Biochemist: The target is the penicillinase repressor from Lachnospiraceae bacterium MD335: MKDKYQLSIREQSVMDLLWDEGEALTSVDILERLGDIMQNATYVHRTINSLLDAGFIQGCGSVRYNTQYARKFAPCMTREEYAAKYLLRHGIQSDSLGKVAIALFKEARGDNHNYADEIIAQLQDMIDVLKIQNETQE

The starting minibinder is: GEELSEEERERREEARRRAEEAFERFVRENAGVDDDELTEEDAVLFLRINYGEVPEGEEVVREEYAAYRARRA

In silico complex, binder last:
Amino acid sequence: MKDKYQLSIREQSVMDLLWDEGEALTSVDILERLGDIMQNATYVHRTINSLLDAGFIQGCGSVRYNTQYARKFAPCMTREEYAAKYLLRHGIQSDSLGKVAIALFKEARGDNHNYADEIIAQLQDMIDVLKIQNETQE
Amino acid sequence: GEELSEEERERREEARRRAEEAFERFVRENAGVDDDELTEEDAVLFLRINYGEVPEGEEVVREEYAAYRARRA
């Protein structure tokens, strides 16, 4: 019934944790960090299983039979890749790309974050790709 | 021939031990949770999530869960 890109609160919390951490985590690590939301280990396992089935996380880093019994999990995509997939499923089309970028930039300016050089470089790279694609189609 | 090597036998025994351990952990880590709130599939998920693919491990966990529930009935 619900789009798989509309995550539950527990699912979103796990994805945010994994994206912010930058390293793979075990289910025990996740429970320790998100205990207020998860209640117990079984809720963590149900949440991890849902994310595995949806293809948002994968097993990463092996703990073999002769070590502690702990699989680690990591995201299959970046936060930005997930956001793009979400937007495309909810009516944002390729011809809106510029409008979405401008809207995001306007919303972010109120945060007093100054990443101007990095953002400019990323946008220039995108512009260069689009120019090449447009020239090839001609 | 078709006889299991000593190494293969040891591997199967170790896999069974890991599945049994996973079930013991499942029970211990869910102490205090109402039995009615836990399912056989939760025990299988515990194995899968924490131990990955264990040969025949899901069958072992299901057997252990059934015995556990029978003792508490």

Structural biologist: Every structure and binding outcome here is a computed prediction, not a measurement.

Biochemist: I'm thinking about F26->L, L45->N and N50->Q for the binder. Worth it?

Structural biologist: Probably not; binding is predicted to fall. Binder L45 originally rests against target R46 and N49, while binder N50 hydrogen-bonds to target S27 and H45. The variant has no reliable placement, so disruption there is only an inference.

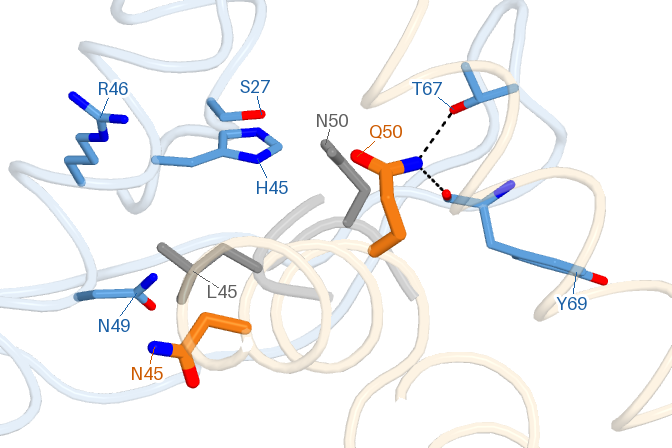
N50->Q and L45->N near target S27, H45, R46 and N49, with old side chains gray, new ones orange and target residues blue. Each close-up shows one of several predicted models, with close polar atoms joined by dashes; only those that persist from model to model count as bonds in the text.

Biochemist: How does the R18->M, R25->N, E29->D variant bind compared with the start?

Structural biologist: Far more tightly in the prediction, making it the running best. Binder M18 settles against target Y69, and position 25 shifts its hydrogen bond from the backbone of target Y69 to that of T67. Binder D29 makes little contact, but binder E21 gains a salt bridge to target R64.

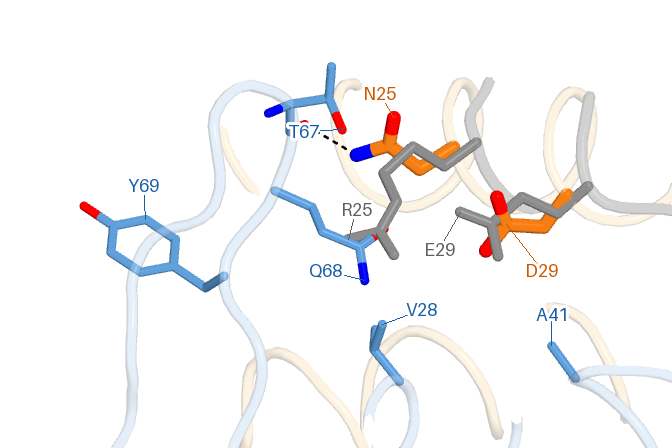
R25->N and E29->D near target A41, T67, Q68 and Y69.

Biochemist: Would L45->Y, R48->K and I49->A make a stronger or weaker candidate?

Structural biologist: Much weaker, the model suggests. Binder I49 touches target H45, I48, N49 and F73, whereas alanine reaches only target H45 and I48. Lost hydrophobic packing may hurt in this setting.

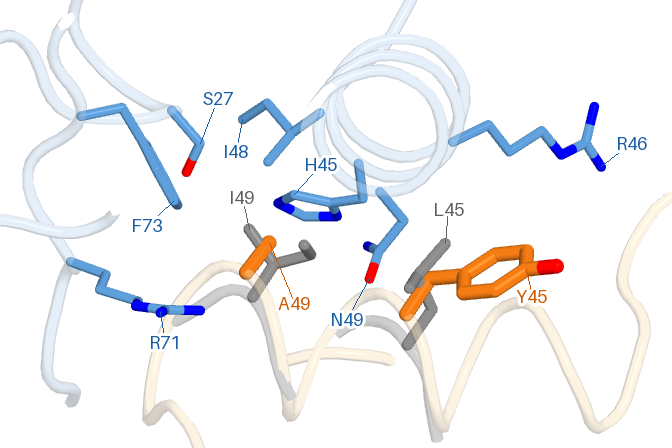
I49->A and L45->Y near target H45, I48, N49 and F73.

Biochemist: If R48->K, I49->M and Y51->A were the only differences, would binding remain the same?

Structural biologist: No, it is predicted to decrease sharply. Methionine keeps isoleucine's partners, but removing the binder's Y51 ring gives up target Q68 and Y69. Binder N50 also loses its side-chain hydrogen bonds.

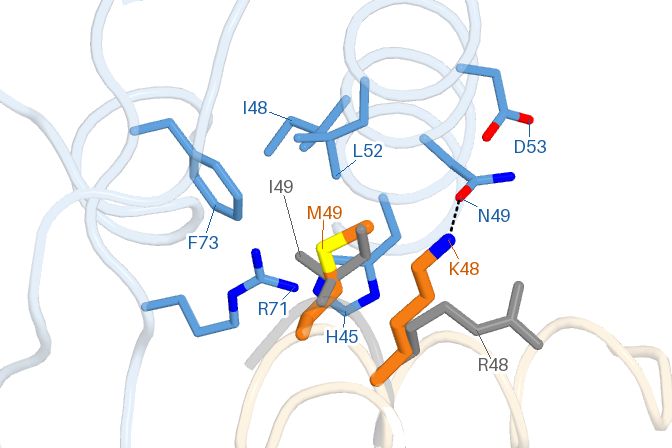
I49->M and R48->K near target H45, I48, N49 and F73.

Biochemist: If we swap in L45->I, I49->V and G52->A, does the binder hold on any differently?

Structural biologist: Not really; predicted binding is similar, and the running best stays. Valine retains target H45, I48 and F73. New contacts, including binder A52 against target V63, may offset those lost by binder M18, E21 and N25.

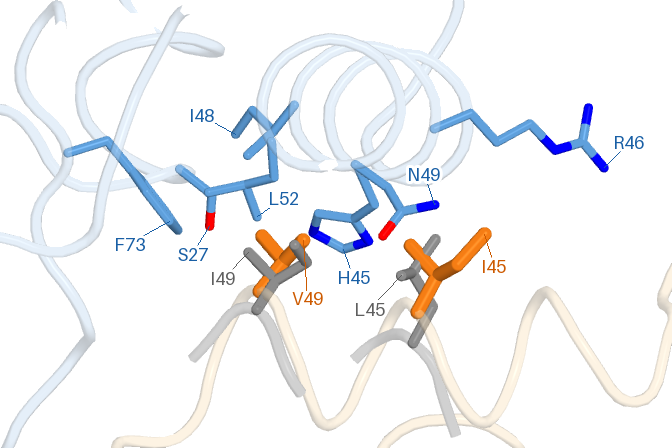
I49->V and L45->I near target H45, I48, N49 and F73.

Biochemist: Consider E21->L, D42->Q and I49->H. Do they raise, lower or preserve binding?

Structural biologist: They lower predicted binding greatly, leaving no dependable pose. The mutations remove the charges paired with target R64 and R46, and put a polar ring where isoleucine meets hydrophobic target I48 and F73. Any of these could contribute.

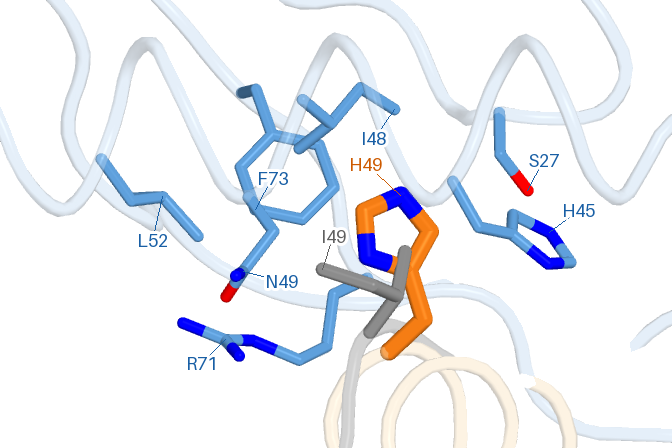
I49->H, laid onto the earlier pose, near target H45, I48 and F73.

Biochemist: Are E21->L, D42->L and N50->Q worth trying?

Structural biologist: Probably not; a steep fall is predicted, and the placement is uncertain. The same acids disappear, and glutamine may be too long to reproduce binder N50's hydrogen bonds to target S27 and H45.

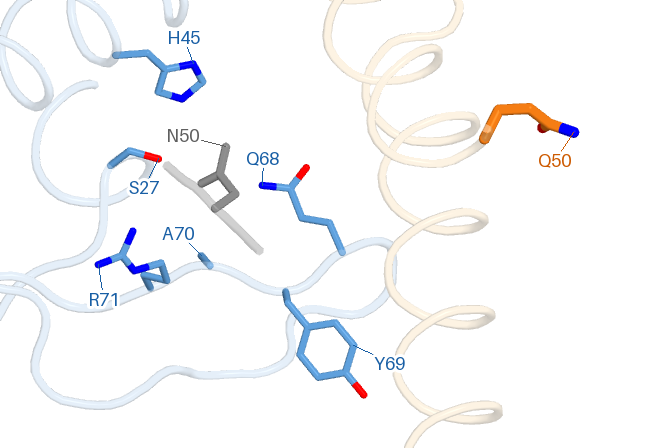
N50->Q, laid onto the earlier pose, near target S27, H45 and R71.

Biochemist: Describe how the E21->S, D42->N, Y51->M variant compares with the running best.

Structural biologist: It is predicted to bind far more weakly. Serine and asparagine cannot keep the salt bridges to target R64 and R46, and methionine holds target Q68 but loses Y69. A new bridge from binder E37 to target R46 apparently cannot compensate.

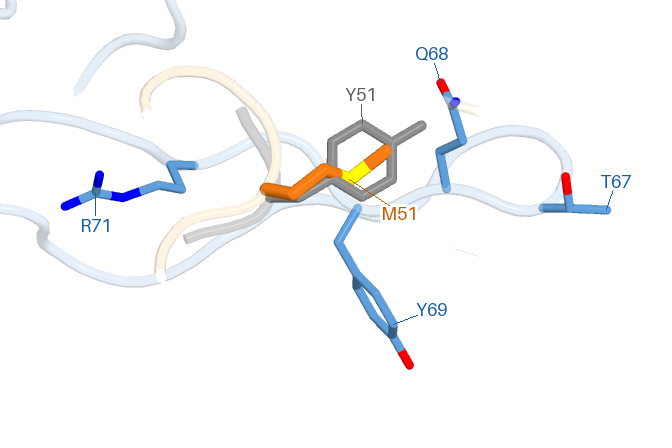
Y51->M near target Q68 and Y69.

Biochemist: Stronger or weaker with E21->D, E37->Y and L45->M?

Structural biologist: Much weaker, by prediction. Aspartate keeps the charge but may be too short to reach target R64. Without a trustworthy pose, the contacts cannot settle this.

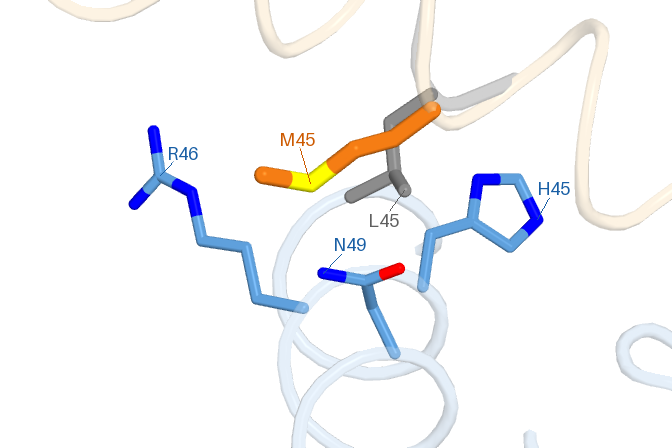
L45->M near target H45, R46 and N49.

Biochemist: Would binding remain the same with just L45->M, R48->K and Y51->I?

Structural biologist: No, a large decrease is expected. No clear pose emerges, though branched isoleucine may be a poor substitute for the flat ring lying against target Q68 and Y69.

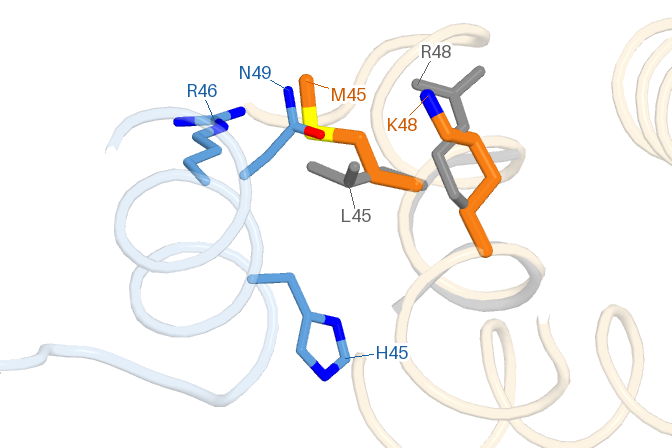
L45->M and R48->K near target H45, R46 and N49.

Biochemist: Does swapping in D29->E, L45->Y and F46->A change the binder's hold?

Structural biologist: Yes, it holds on better in the model and becomes the running best. The longer binder E29 reaches target A41 and hydrogen-bonds to target Q68. Binder Y45 lies against target R46 and N49, while binder A46 gives up most of phenylalanine's contact, perhaps making room around target Q68.

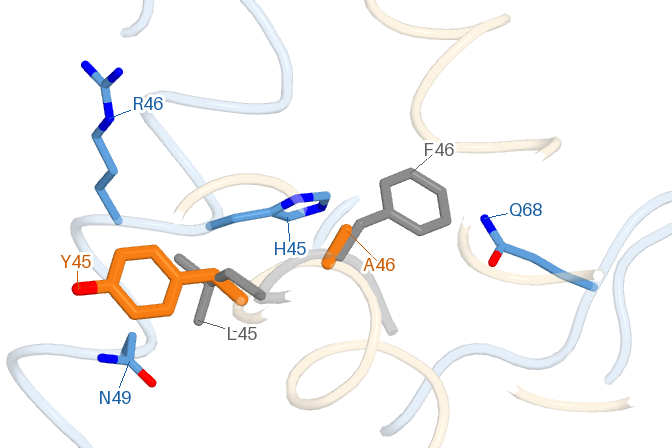
L45->Y and F46->A near target H45, R46, N49 and Q68.

Biochemist: Consider N25->S, R28->Y and R48->V. What happens to binding?

Structural biologist: It drops greatly in the prediction. Valine keeps the backbone hydrogen bond to target R71, but serine loses target T67 and Q68, and tyrosine finds no steady partner. The salt bridge to target R64 also goes.

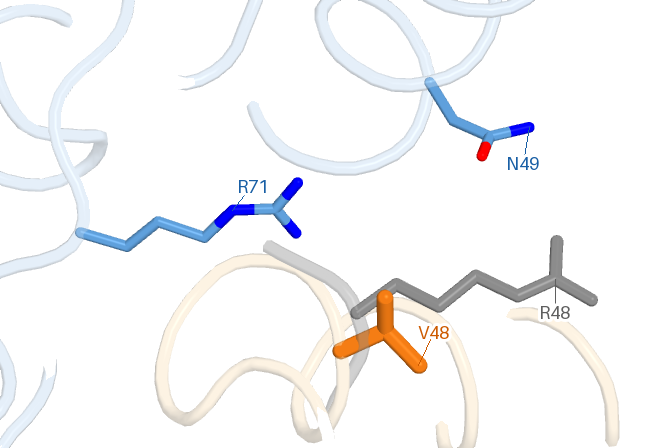
R48->V near target N49 and R71.

Biochemist: What about L38->I, R48->K and I49->A? Worth it?

Structural biologist: Probably, yes. A gain is predicted, and this becomes the running best. Binder A49 again loses target N49 and F73, and binder I38 loses target T42. However, binder Y45 and A46 now close against target H45, and the tyrosine's backbone bonds to target N49.

Binder Y45, K48 and A49 fare badly in the earlier trial alongside L38, D29 and F46, so context matters. Perhaps alanines at both 46 and 49 let the helix sit closer.

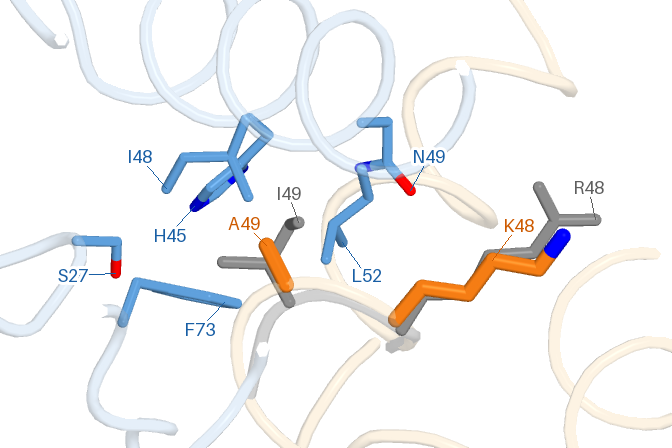
I49->A and R48->K near target H45, I48, N49 and F73.

Biochemist: How does the N25->E, A46->F, N50->D variant compare?

Structural biologist: Its modelled binding is far weaker, with no settled pose. Both binder asparagines become acids that cannot ordinarily donate side-chain hydrogen bonds, which may spoil the contacts with target S27, H45 and the T67 backbone.

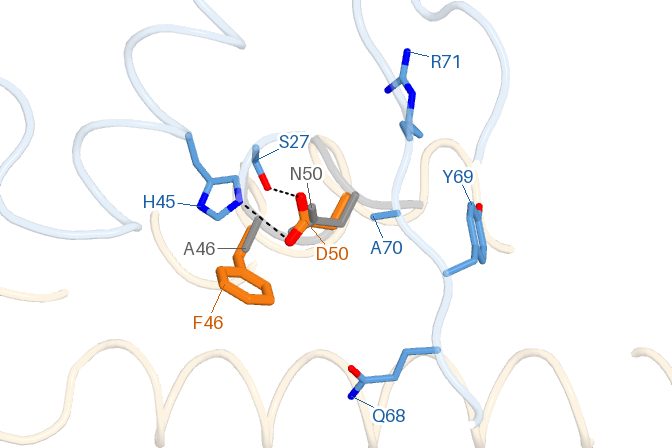
N50->D and A46->F near target S27, H45, A70 and R71.

Biochemist: Would N25->R, K48->R and N50->S give a stronger or weaker candidate?

Structural biologist: Far weaker, the prediction suggests. Binder R25 loses the bond to target T67. Binder S50, perhaps too short, loses the hydrogen bonds to target S27 and H45, along with its backbone pairing to target R71.

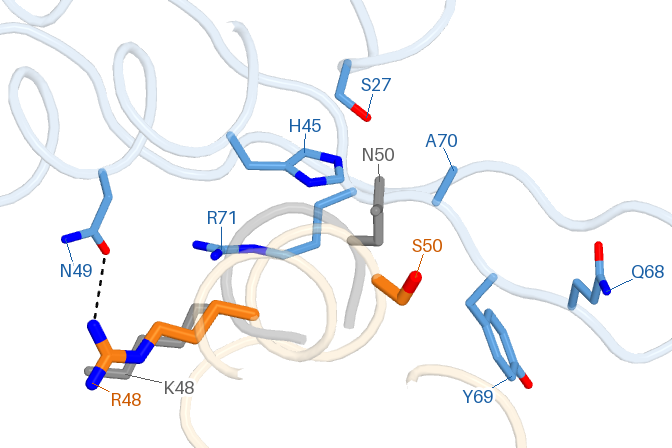
N50->S and K48->R near target S27, H45, N49 and R71.

Biochemist: With only E21->I, N25->W and Y45->S, would binding stay the same?

Structural biologist: No, it is expected to fall sharply. Binder I21 and W25 both lean on target Q68, replacing the salt bridge to target R64 and the hydrogen bond to target T67. Serine keeps tyrosine's backbone bond but none of its packing.

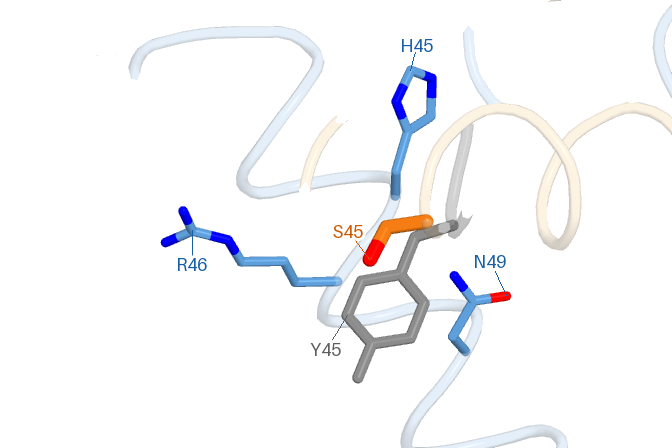
Y45->S near target H45, R46 and N49.

Biochemist: If we swap in M18->A, E21->D and A46->L, is the hold any different?

Structural biologist: Yes, it loses much of its predicted hold and cannot be placed reliably. The shorter acid may miss target R64, and leucine may crowd target H45.

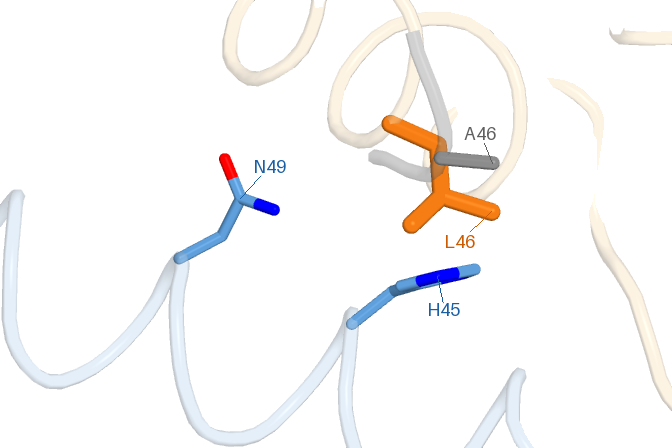
A46->L, laid onto the earlier pose, near target H45 and N49.

Biochemist: Do Y45->L, A46->F and K48->R raise, lower or preserve binding?

Structural biologist: They lower it in the model. Binder L45 loses tyrosine's contact with target H45, although binder F46 still touches that histidine and binder R48 adds contact with target N49. These modest changes don't clearly explain the decline.

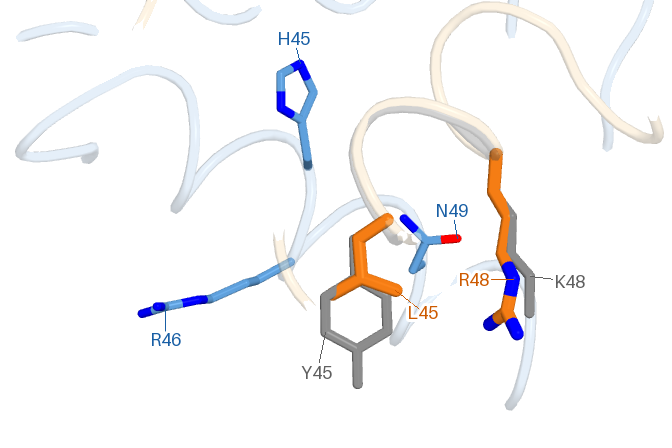
Y45->L and K48->R near target H45, R46 and N49.

Biochemist: Would E21->T, E29->I and A46->L be worthwhile?

Structural biologist: Probably not; a large loss is predicted, with no convincing pose. Threonine cannot form the salt bridge to target R64, and leucine may again be too bulky beside target H45.

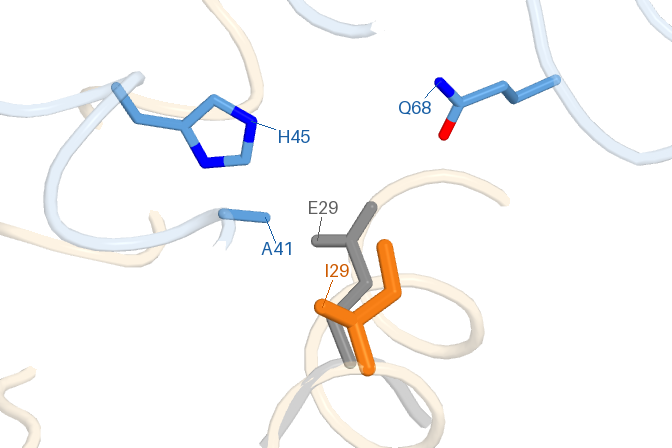
E29->I, laid onto the earlier pose, near target A41, H45 and Q68.

Biochemist: Which design is best overall?

Structural biologist: The one carrying R18->M, R25->N, L38->I, L45->Y, F46->A, R48->K and I49->A, which is predicted to bind far better than the start: GEELSEEERERREEARRMAEEAFENFVRENAGVDDDEITEEDAVYALKANYGEVPEGEEVVREEYAAYRARRA

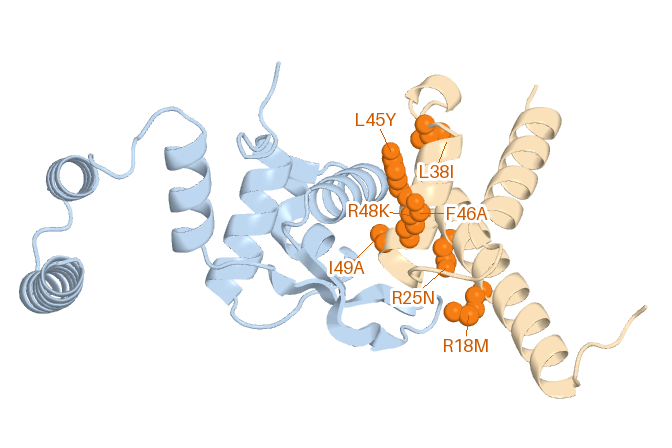
The final complex, with the target pale blue, the binder pale orange and side chains that differ from the start as orange spheres.

Biochemist: What does this target want from a binder?

Structural biologist: The predictions favor acids at binder E21 and D42, facing target R64 and R46. They also favor short amides: binder N25 for the target T67 backbone, binder N30 for target T42, and binder N50 for target S27 and H45. Aromatic binder Y45 covers target H45, R46 and N49, and binder Y51 covers target Q68 and Y69. Small alanines at binder 46 and 49 suit this combination, while binder 48 and 50 hold target R71 through their backbones.

The predictions disfavor neutralizing those acids, shortening binder E21, replacing binder N25, N50 or Y51, or enlarging binder A46 again. Every trial combines mutations, so each preference remains an inference.